Minibinder design against the ribosomal processing protease Prp

The target was Prp, a ribosomal processing cysteine protease from Clostridiaceae. The sequence used may represent one domain of the protein.

Target sequence: MLEARFLRRSGKLISFTFEGHADYGRYGEDIVCAAATAQCMMIYNGIDEILKIPNRLDMRQDGGYFSMSIDKASDAEKEKAQVLLETLRLGMKAIETQYKDHIKIIEEEV

The site lay mostly on helices. One stretch of the target presented small residues (C33, A34, A35, T37 and A38) between I31 and the methionines M41 and M42. Another ran through V83, T87, L90 and G91. Tyrosines and acidic residues accompanied this largely nonpolar surface.

Starting binder, 63 residues: MSAKEEAHELIRELNRRAIEIVASMGEDPPFGIKLSPEGLREVIEILEKSEEEFEEYIDELFS

The two are predicted to dock like this:
């Protein structure tokens, strides 16, 4: 089961973490892992390279773990990131709807 | 350009880059993710369908 965890503080998304214990070789999980990883990377690229918002990134090269946080960014920078972070959440929810047995989306307020 | 148009352009550009990364996975997978040709098509369809949902979200956000 793959997991995408989104953290909010004061109503704003500040972090996402994609991780999983994929049953390697299962067709549906390879597809979900590839789609979700691609979305995570491109949203991170938008936050880091295009919007230039301070962030922390932790990821494994095998694609089994991808975590980013903007908890130390200014309030203005956090607000600017919301369109990208909400977009990622919607993308992950769409994948979850189509592949319910393969991925779970978790949202938490901290 | 309006904030709404900027958001649409940003999301389309990022999604296009994601599709290009996935399309390259059949030749030299950068994450060790191995996909059959059918798997690659399915992932690309997922990303293309997601873009439609993203654009609806942006339209609603700025409505």
């Amino acid at each position: 089961m793959l997991e995408a965890r989104f953290l909010r503080r004061s109503g704003k998304l500040i972090s996402f973490t994609f991780e999983g214990h994929a049953d390697y070789g299962r067709y549906g999980e390879d597809i979900v892992c590839a789609a979700a990883t691609a979305q995570c990377m491109m949203i991170y690229n938008g936050i880091d390279e295009i919007l230039k918002i301070p962030n922390r990134l932790d990821m494994r090269q095998d694609g089994g773990y991808f975590s980013m946080s903007i908890d130390k960014a200014s309030d203005a920078e956090k607000e600017k990131a919301q369109v990208l972070l909400e977009t990622l959440r919607l993308g992950m929810k769409a994948i979850e709807t189509q592949y319910k047995d393969h991925i779970k989306i978790i949202e938490e307020e901290v | 350009m309006s904030a709404k148009e900027e958001a649409h352009e940003l999301i389309r550009e990022l999604n296009r880059r994601a599709i290009e990364i996935v399309a390259s996975m059949g030749e030299d997978p950068p994450f060790g993710i191995k996909l059959s040709p059918e798997g690659l098509r399915e992932v690309i369809e997922i990303l293309e369908k997601s873009e439609e949902e993203f654009e609806e979200y942006i339209d609603e956000l700025f409505s």

The binder met the site with two helices and their connecting loop. On helix 1, L10, I11, L14 and A18 covered a patch including target M42, I50 and T87. In the loop, F31, I33 and L35 lay along the target from D30 to T37. Helix 2 set V43 against target I31, A34 and A35, and F54 and Y57 against the region around target T87 and L90. All structures and outcomes here were computed, with no affinity measurements behind them. Each step was made on the working design, meaning the best one up to that point, and compared with it.

Step 1 was I to L at position 21, in helix 1. The predicted outcome for engagement of the target was an improvement. I21 had made no consistent contact, whereas L21 rested against target M41. Leucine branches farther from the backbone than isoleucine, which probably helped it reach the methionine, and it also suits a helix well. Binder E42 lost its hydrogen bond to target Y27, but the substitution was kept.

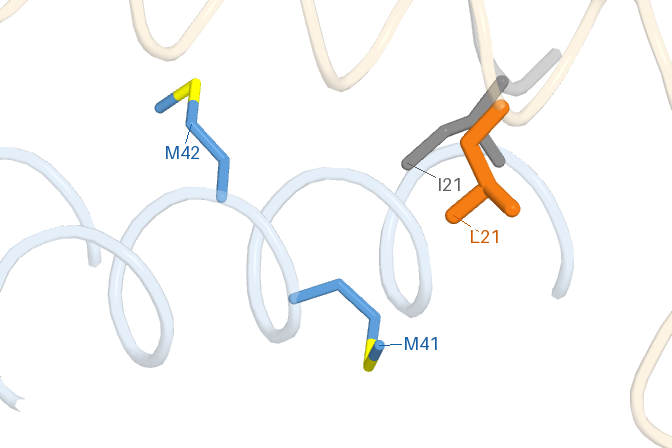
I to L at binder position 21 beside target M41 and M42, with the old side chain gray, the new one orange and target residues blue. In every panel, a dashed line is a polar contact in that particular model; the text follows the consensus of the predictions, so the two can differ.

Step 2, K to R at position 49 in helix 2, led to a loss of predicted affinity. The lysine had no steady partner, and the arginine formed a hydrogen bond to target Q98. The new contact did not explain the loss, although a polar bond that competes with water often adds little. K49 stayed.

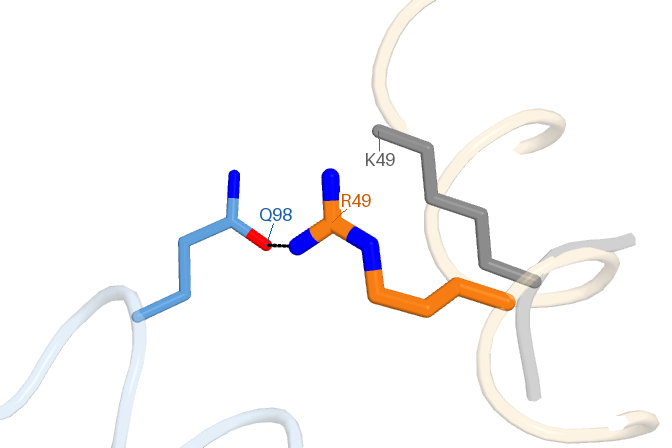
K to R at binder position 49, with target Q98.

Step 3 combined A to V at position 18 with V to I at position 43. Against the working design, its predicted binding was judged far worse. A18 in helix 1 had touched target A38 and M42, while V43 in helix 2 had fitted against target I31, A34 and A35. The variant could not be placed reliably on the target. Both substitutions added bulk where the helices met the site, so crowding was plausible, but neither could be singled out. Both were discarded.

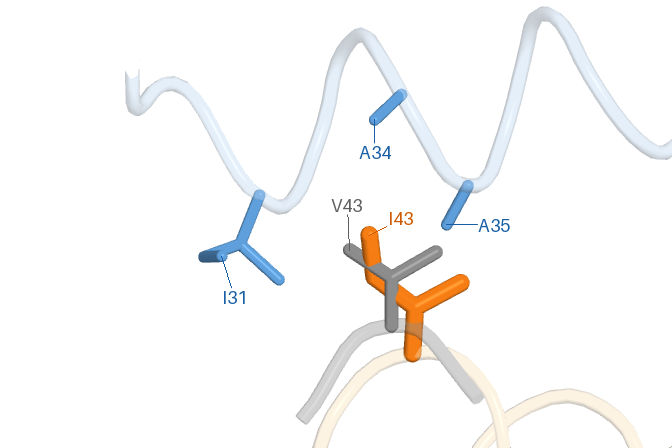
V to I at binder position 43, with target I31, A34 and A35.

Step 4, I to H at position 11 together with V to F at position 43, was predicted to weaken binding greatly. No dependable bound arrangement emerged. Histidine put a more polar ring where I11 had leaned on target T87, and phenylalanine may have been too large for the space valine occupied beside target A34 and A35. Either could have been responsible, and neither was kept.

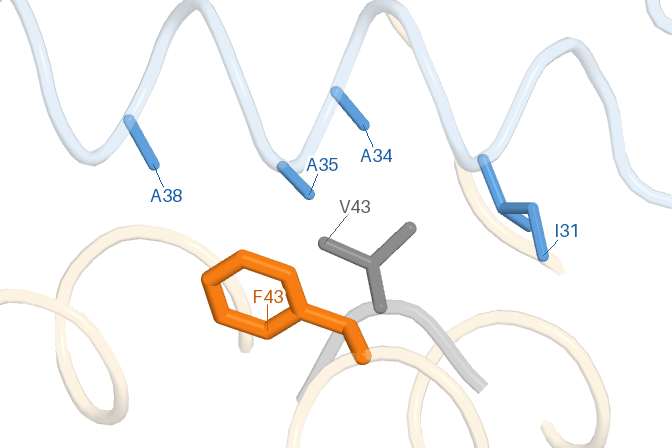
V to F at binder position 43, with target I31, A34, A35 and A38.

Following step 5, I to L at position 11 and I to Q at position 33, modelled binding was sharply reduced. In the working design, I11 touched target T87, and I33 in the loop covered target C33, A34 and T37. The variant's placement was uncertain. Leucine preserved nonpolar character while glutamine brought an amide to a mostly nonpolar patch, making the loop change the more obvious chemical mismatch, though the pair did not separate their effects. Both were dropped.

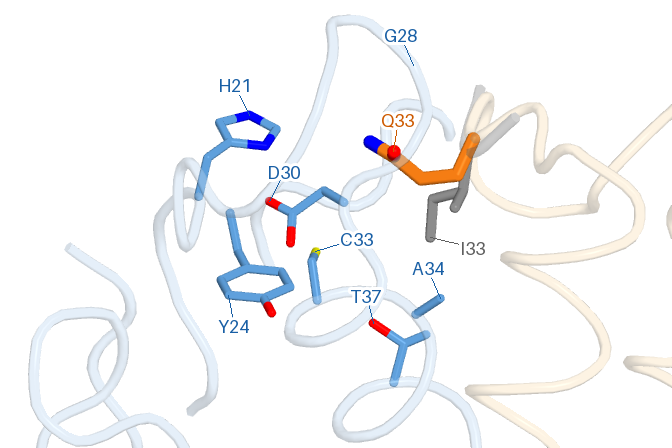
I to Q at binder position 33, with target residues including Y24, D30, C33, A34 and T37.

Step 6 paired R to L at position 17 with I to Q at position 33. The computed outcome for target engagement was a large loss, again without a trustworthy complex. R17 in helix 1 had formed a salt bridge with target E49, which leucine could not supply. Glutamine at position 33 was common to this step and the previous one, which cast suspicion on it, but removing the charge pair might also have mattered. The working design was unchanged.

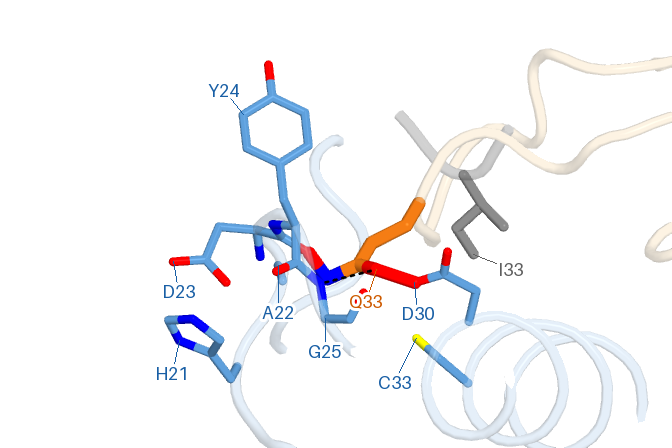
I to Q at binder position 33, with target residues including H21, Y24, D30 and C33.

Step 7, G to E at position 39 in helix 2, gave a drop in predicted affinity. The glycine backbone had hydrogen bonded to target Y27. Glutamate instead lay against target I31, with its negative charge near target D30. Repulsion and the missing hydrogen bond probably outweighed the added packing, which included a new contact between binder L61 and target V83. G39 was retained.

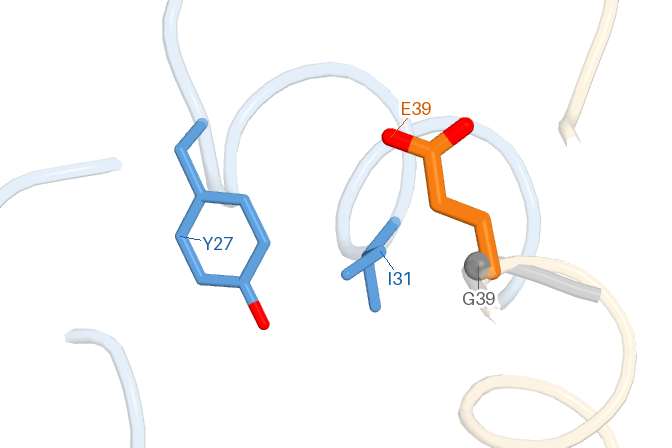
G to E at binder position 39, with target Y27 and I31.

Step 8 was I to E at position 33 alone. Its modelled binding was judged far worse than that of the working design, and its position on the target was unresolved. Isoleucine had covered target C33, A34 and T37, where a carboxylate would be costly to bury and might also be repelled by target D30. This single substitution, which was rejected, supported the inference that position 33 needed a nonpolar side chain.

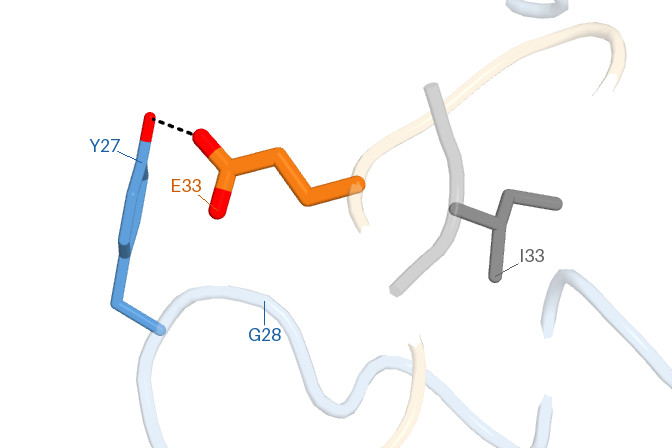
I to E at binder position 33, with the old binder laid onto the new pose and target Y27 and G28 drawn.

Step 9, L to R at position 35 in the loop, greatly weakened predicted binding. L35 had rested on target D30 and A34, and with arginine no reliable complex was found. An arginine might in principle pair with the aspartate, but the result suggested that leucine's compact nonpolar shape mattered more here than an opposite charge. L35 stayed.

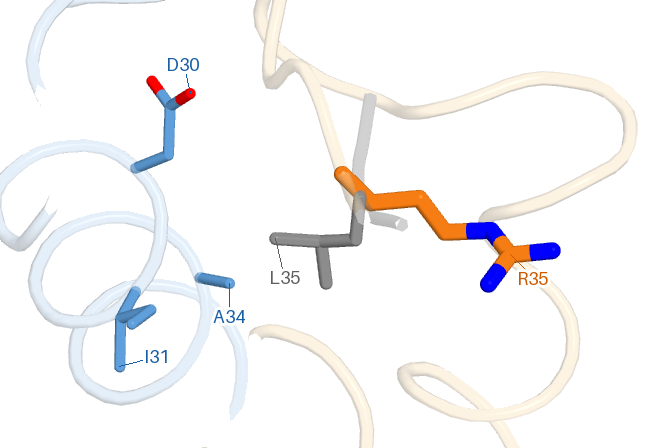
L to R at binder position 35, with target D30, I31 and A34.

Following step 10, I to V at position 33 and S to T at position 36, predicted binding was enhanced. Where I33 had covered target C33, A34 and T37, the smaller V33 met target Y24, D30 and C33. Position 36 only grazed target Y27 with either side chain. Binder L35 shifted from target A34 to I31, and binder I46 gained contact with target I95. The loop appeared to have settled differently while keeping its nonpolar contacts, although neither substitution was tested alone. Both were carried forward.

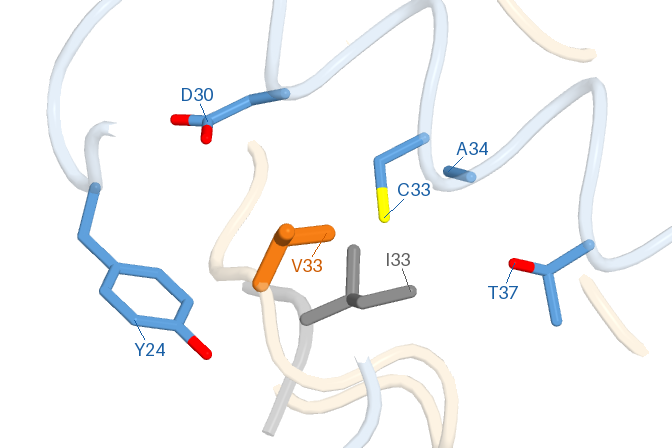
I to V at binder position 33, with target Y24, D30, C33, A34 and T37.

Step 11 was F to L at position 31, also in the loop. The predicted outcome for engagement was a large loss. The phenylalanine ring had spanned target A34, T37, A38 and M41, whereas leucine reached only target T37 and G63. Binder V33 also lost touch with target Y24. The smaller side chain seemed to cover less of the target helix and to loosen the neighbouring loop, and the variant was set aside.

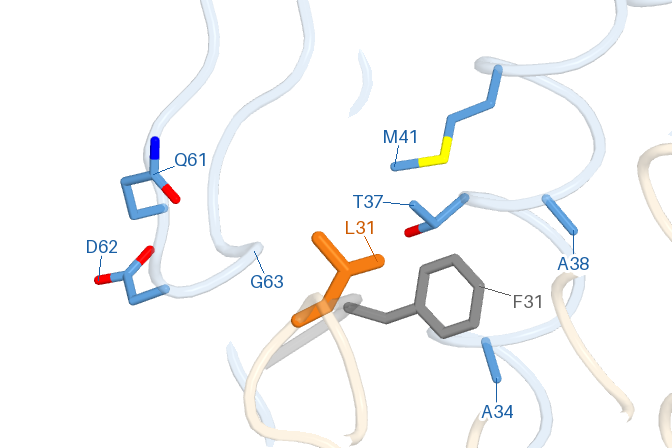
F to L at binder position 31, with target residues including A34, T37, A38, M41 and G63.

Step 12, F to L at position 31 with L to R at position 61, produced a gain in predicted affinity. L31 held target A34 and T37 but gave up the ring's contacts with A38 and M41. Near the end of helix 2, R61 kept the contact that L61 had made with target V83 and added a salt bridge to target E79. Binder Y57 also reached target V83. Arginine probably suited this spot because its aliphatic stem could lie on the valine while its charged tip met the glutamate. Since the position 31 change alone had done badly on the same design, the gain pointed to R61, and did not show that leucine was preferable to phenylalanine. Both entered the working design.

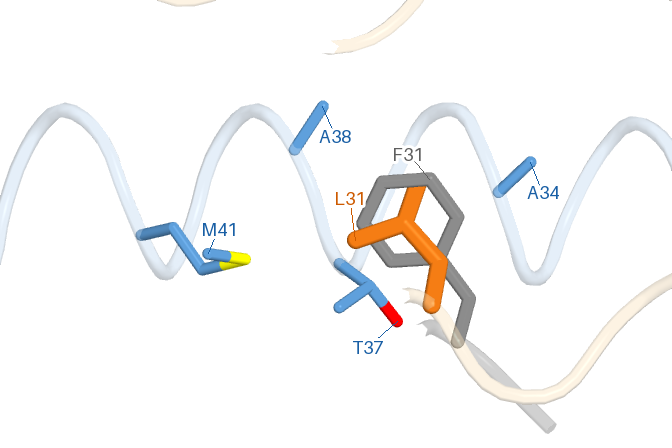
F to L at binder position 31, with target A34, T37, A38 and M41.

Step 13 combined V to I at position 33 with G to E at position 39. Its computed binding was judged far worse. The restored isoleucine touched target C33 and A34 instead of Y24 and C33. Glutamate pressed against target I31, which glycine had only brushed, and binder L35 lost its own contact with that residue. A new contact between binder R61 and target Q82 evidently did not compensate. The loop may have been displaced by either substitution, and neither was kept.

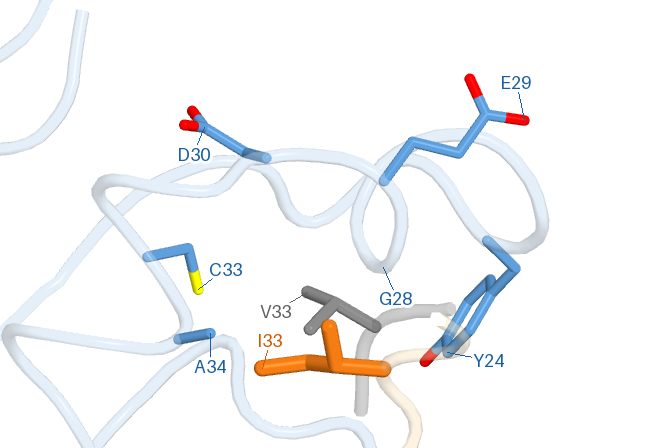
V to I at binder position 33, with target residues including Y24, D30, C33 and A34.

Step 14, G to E at position 39 by itself, was predicted to weaken binding severely. As in step 7, glutamate lay on target I31 and close to the like charge of target D30. Binder V33, L35 and I46 lost their contacts with target C33, I31 and I95, respectively. Glycine, having no side chain, probably allowed the loop and helix 2 to sit close to the target. The glutamate was rejected, and could by itself have accounted for the loss in step 13.

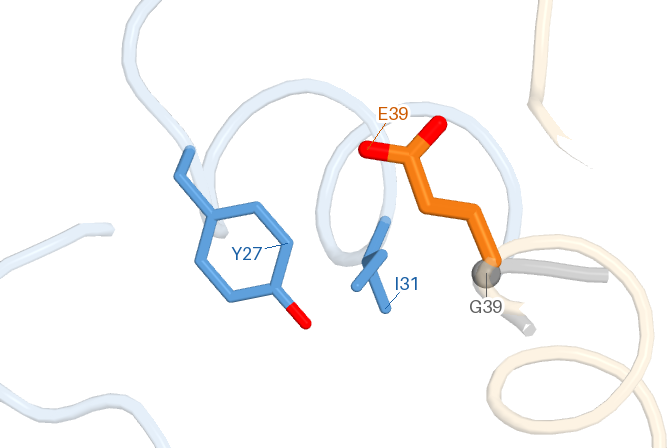
G to E at binder position 39, beside target Y27 and I31.

Following step 15, V to A at position 43, expected binding was reduced. Valine had fitted against target I31, A34 and A35, while alanine scarcely reached I31 and A35. Other contacts rearranged: binder L21 gained target A38, binder L35 gained target A34, and binder L47 moved from target A38 to A35. These shifts apparently did not replace the lost packing. Together with steps 3 and 4, where larger residues came with other substitutions, this suggested that valine was about the size the space allowed. V43 stayed.

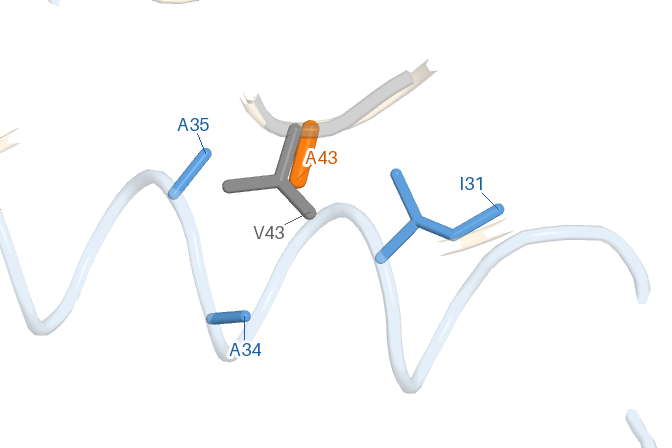
V to A at binder position 43, with target I31, A34 and A35.

Step 16 paired G to E at position 39 with Y to F at position 57. The modelled outcome for engagement was a large loss, with no credible placement on the target. Y57 in helix 2 had lain across target V83, E86 and L90, and phenylalanine kept the ring while removing the hydroxyl. Because the glutamate alone had already been very damaging, little could be learned about that hydroxyl. Both substitutions were dropped.

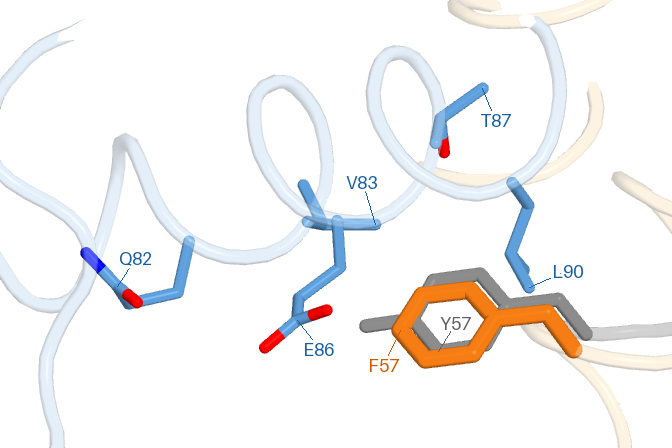
Y to F at binder position 57, with target Q82, V83, E86, T87 and L90.

Step 17, S to A at position 24 with S to N at position 50, led to lower predicted affinity. Position 24 in helix 1 made no lasting contact in either form. In helix 2, N50 preserved serine's hydrogen bond to target Q39 and added one to the backbone of target G91, but binder L47 lost contact with target A38. The larger amide may have disturbed nearby packing, although an effect from position 24 could not be excluded. Both serines remained.

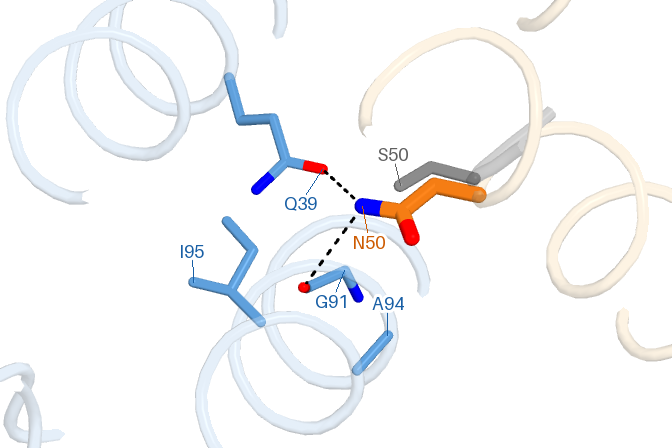
S to N at binder position 50, with target Q39, G91, A94 and I95.

Step 18 combined G to E at position 39 with S to N at position 50. Its predicted binding was judged far worse than that of the working design. G39 had skimmed target Y27 and I31, and S50 had bonded to target Q39, but the new complex was too uncertain for its contacts to be read. The result agreed with every earlier glutamate at position 39 and left the share of asparagine unknown. Neither was adopted.

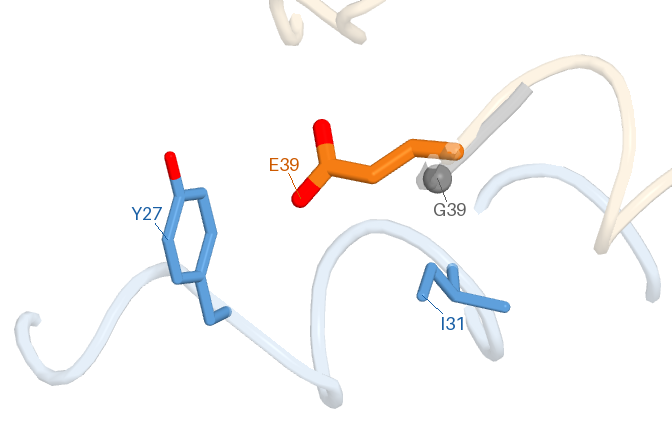
G to E at binder position 39, shown with target Y27 and I31.

The best design overall was the one from step 12, with far better predicted binding than the start and a confidently modelled interface. It carried I to L at position 21, F to L at position 31, I to V at position 33, S to T at position 36 and L to R at position 61.

Final sequence: MSAKEEAHELIRELNRRAIELVASMGEDPPLGVKLTPEGLREVIEILEKSEEEFEEYIDERFS

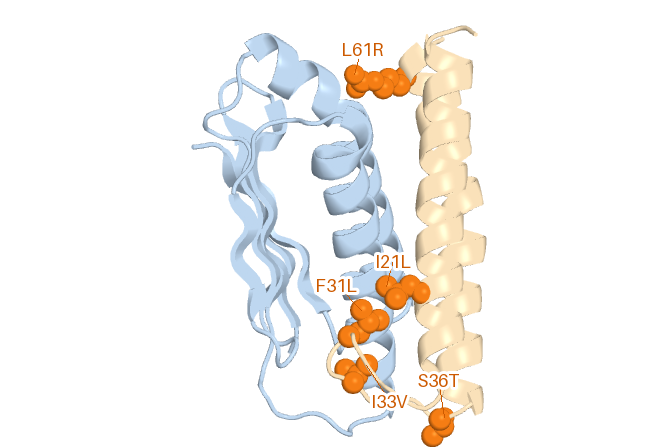
The final complex, with the target pale blue, the binder pale orange and the side chains that differ from the start shown as orange spheres.

The predictions favored a closely fitted nonpolar face built from both helices and the loop. On helix 1, L10 and I11 met target I50, L84 and T87, L14 and A18 met target M42, and leucine at position 21 reached target M41. The loop did best with valine at 33 and leucine at 35, while leucine at 31 succeeded only alongside R61. Helix 2 favored valine at 43, with I46, L47, F54 and Y57 extending the packing, though several of these helix positions were never varied. Polar support came from binder R17 and R61 pairing with target E49 and E79, binder S50 bonding to target Q39, and binder E42 bonding to target Y27 and Y99 in the final model.

The predictions disfavored glutamate in place of glycine at 39, near target D30, as well as glutamate at 33, arginine at 35 and alanine at 43. With less certainty, because they came in paired substitutions, they also disfavored glutamine at 33 and extra bulk at 18, 43 or 50. An added hydrogen bond was not enough to improve predicted binding, and the one added charge that helped met an opposite charge while keeping the nonpolar contact beneath it.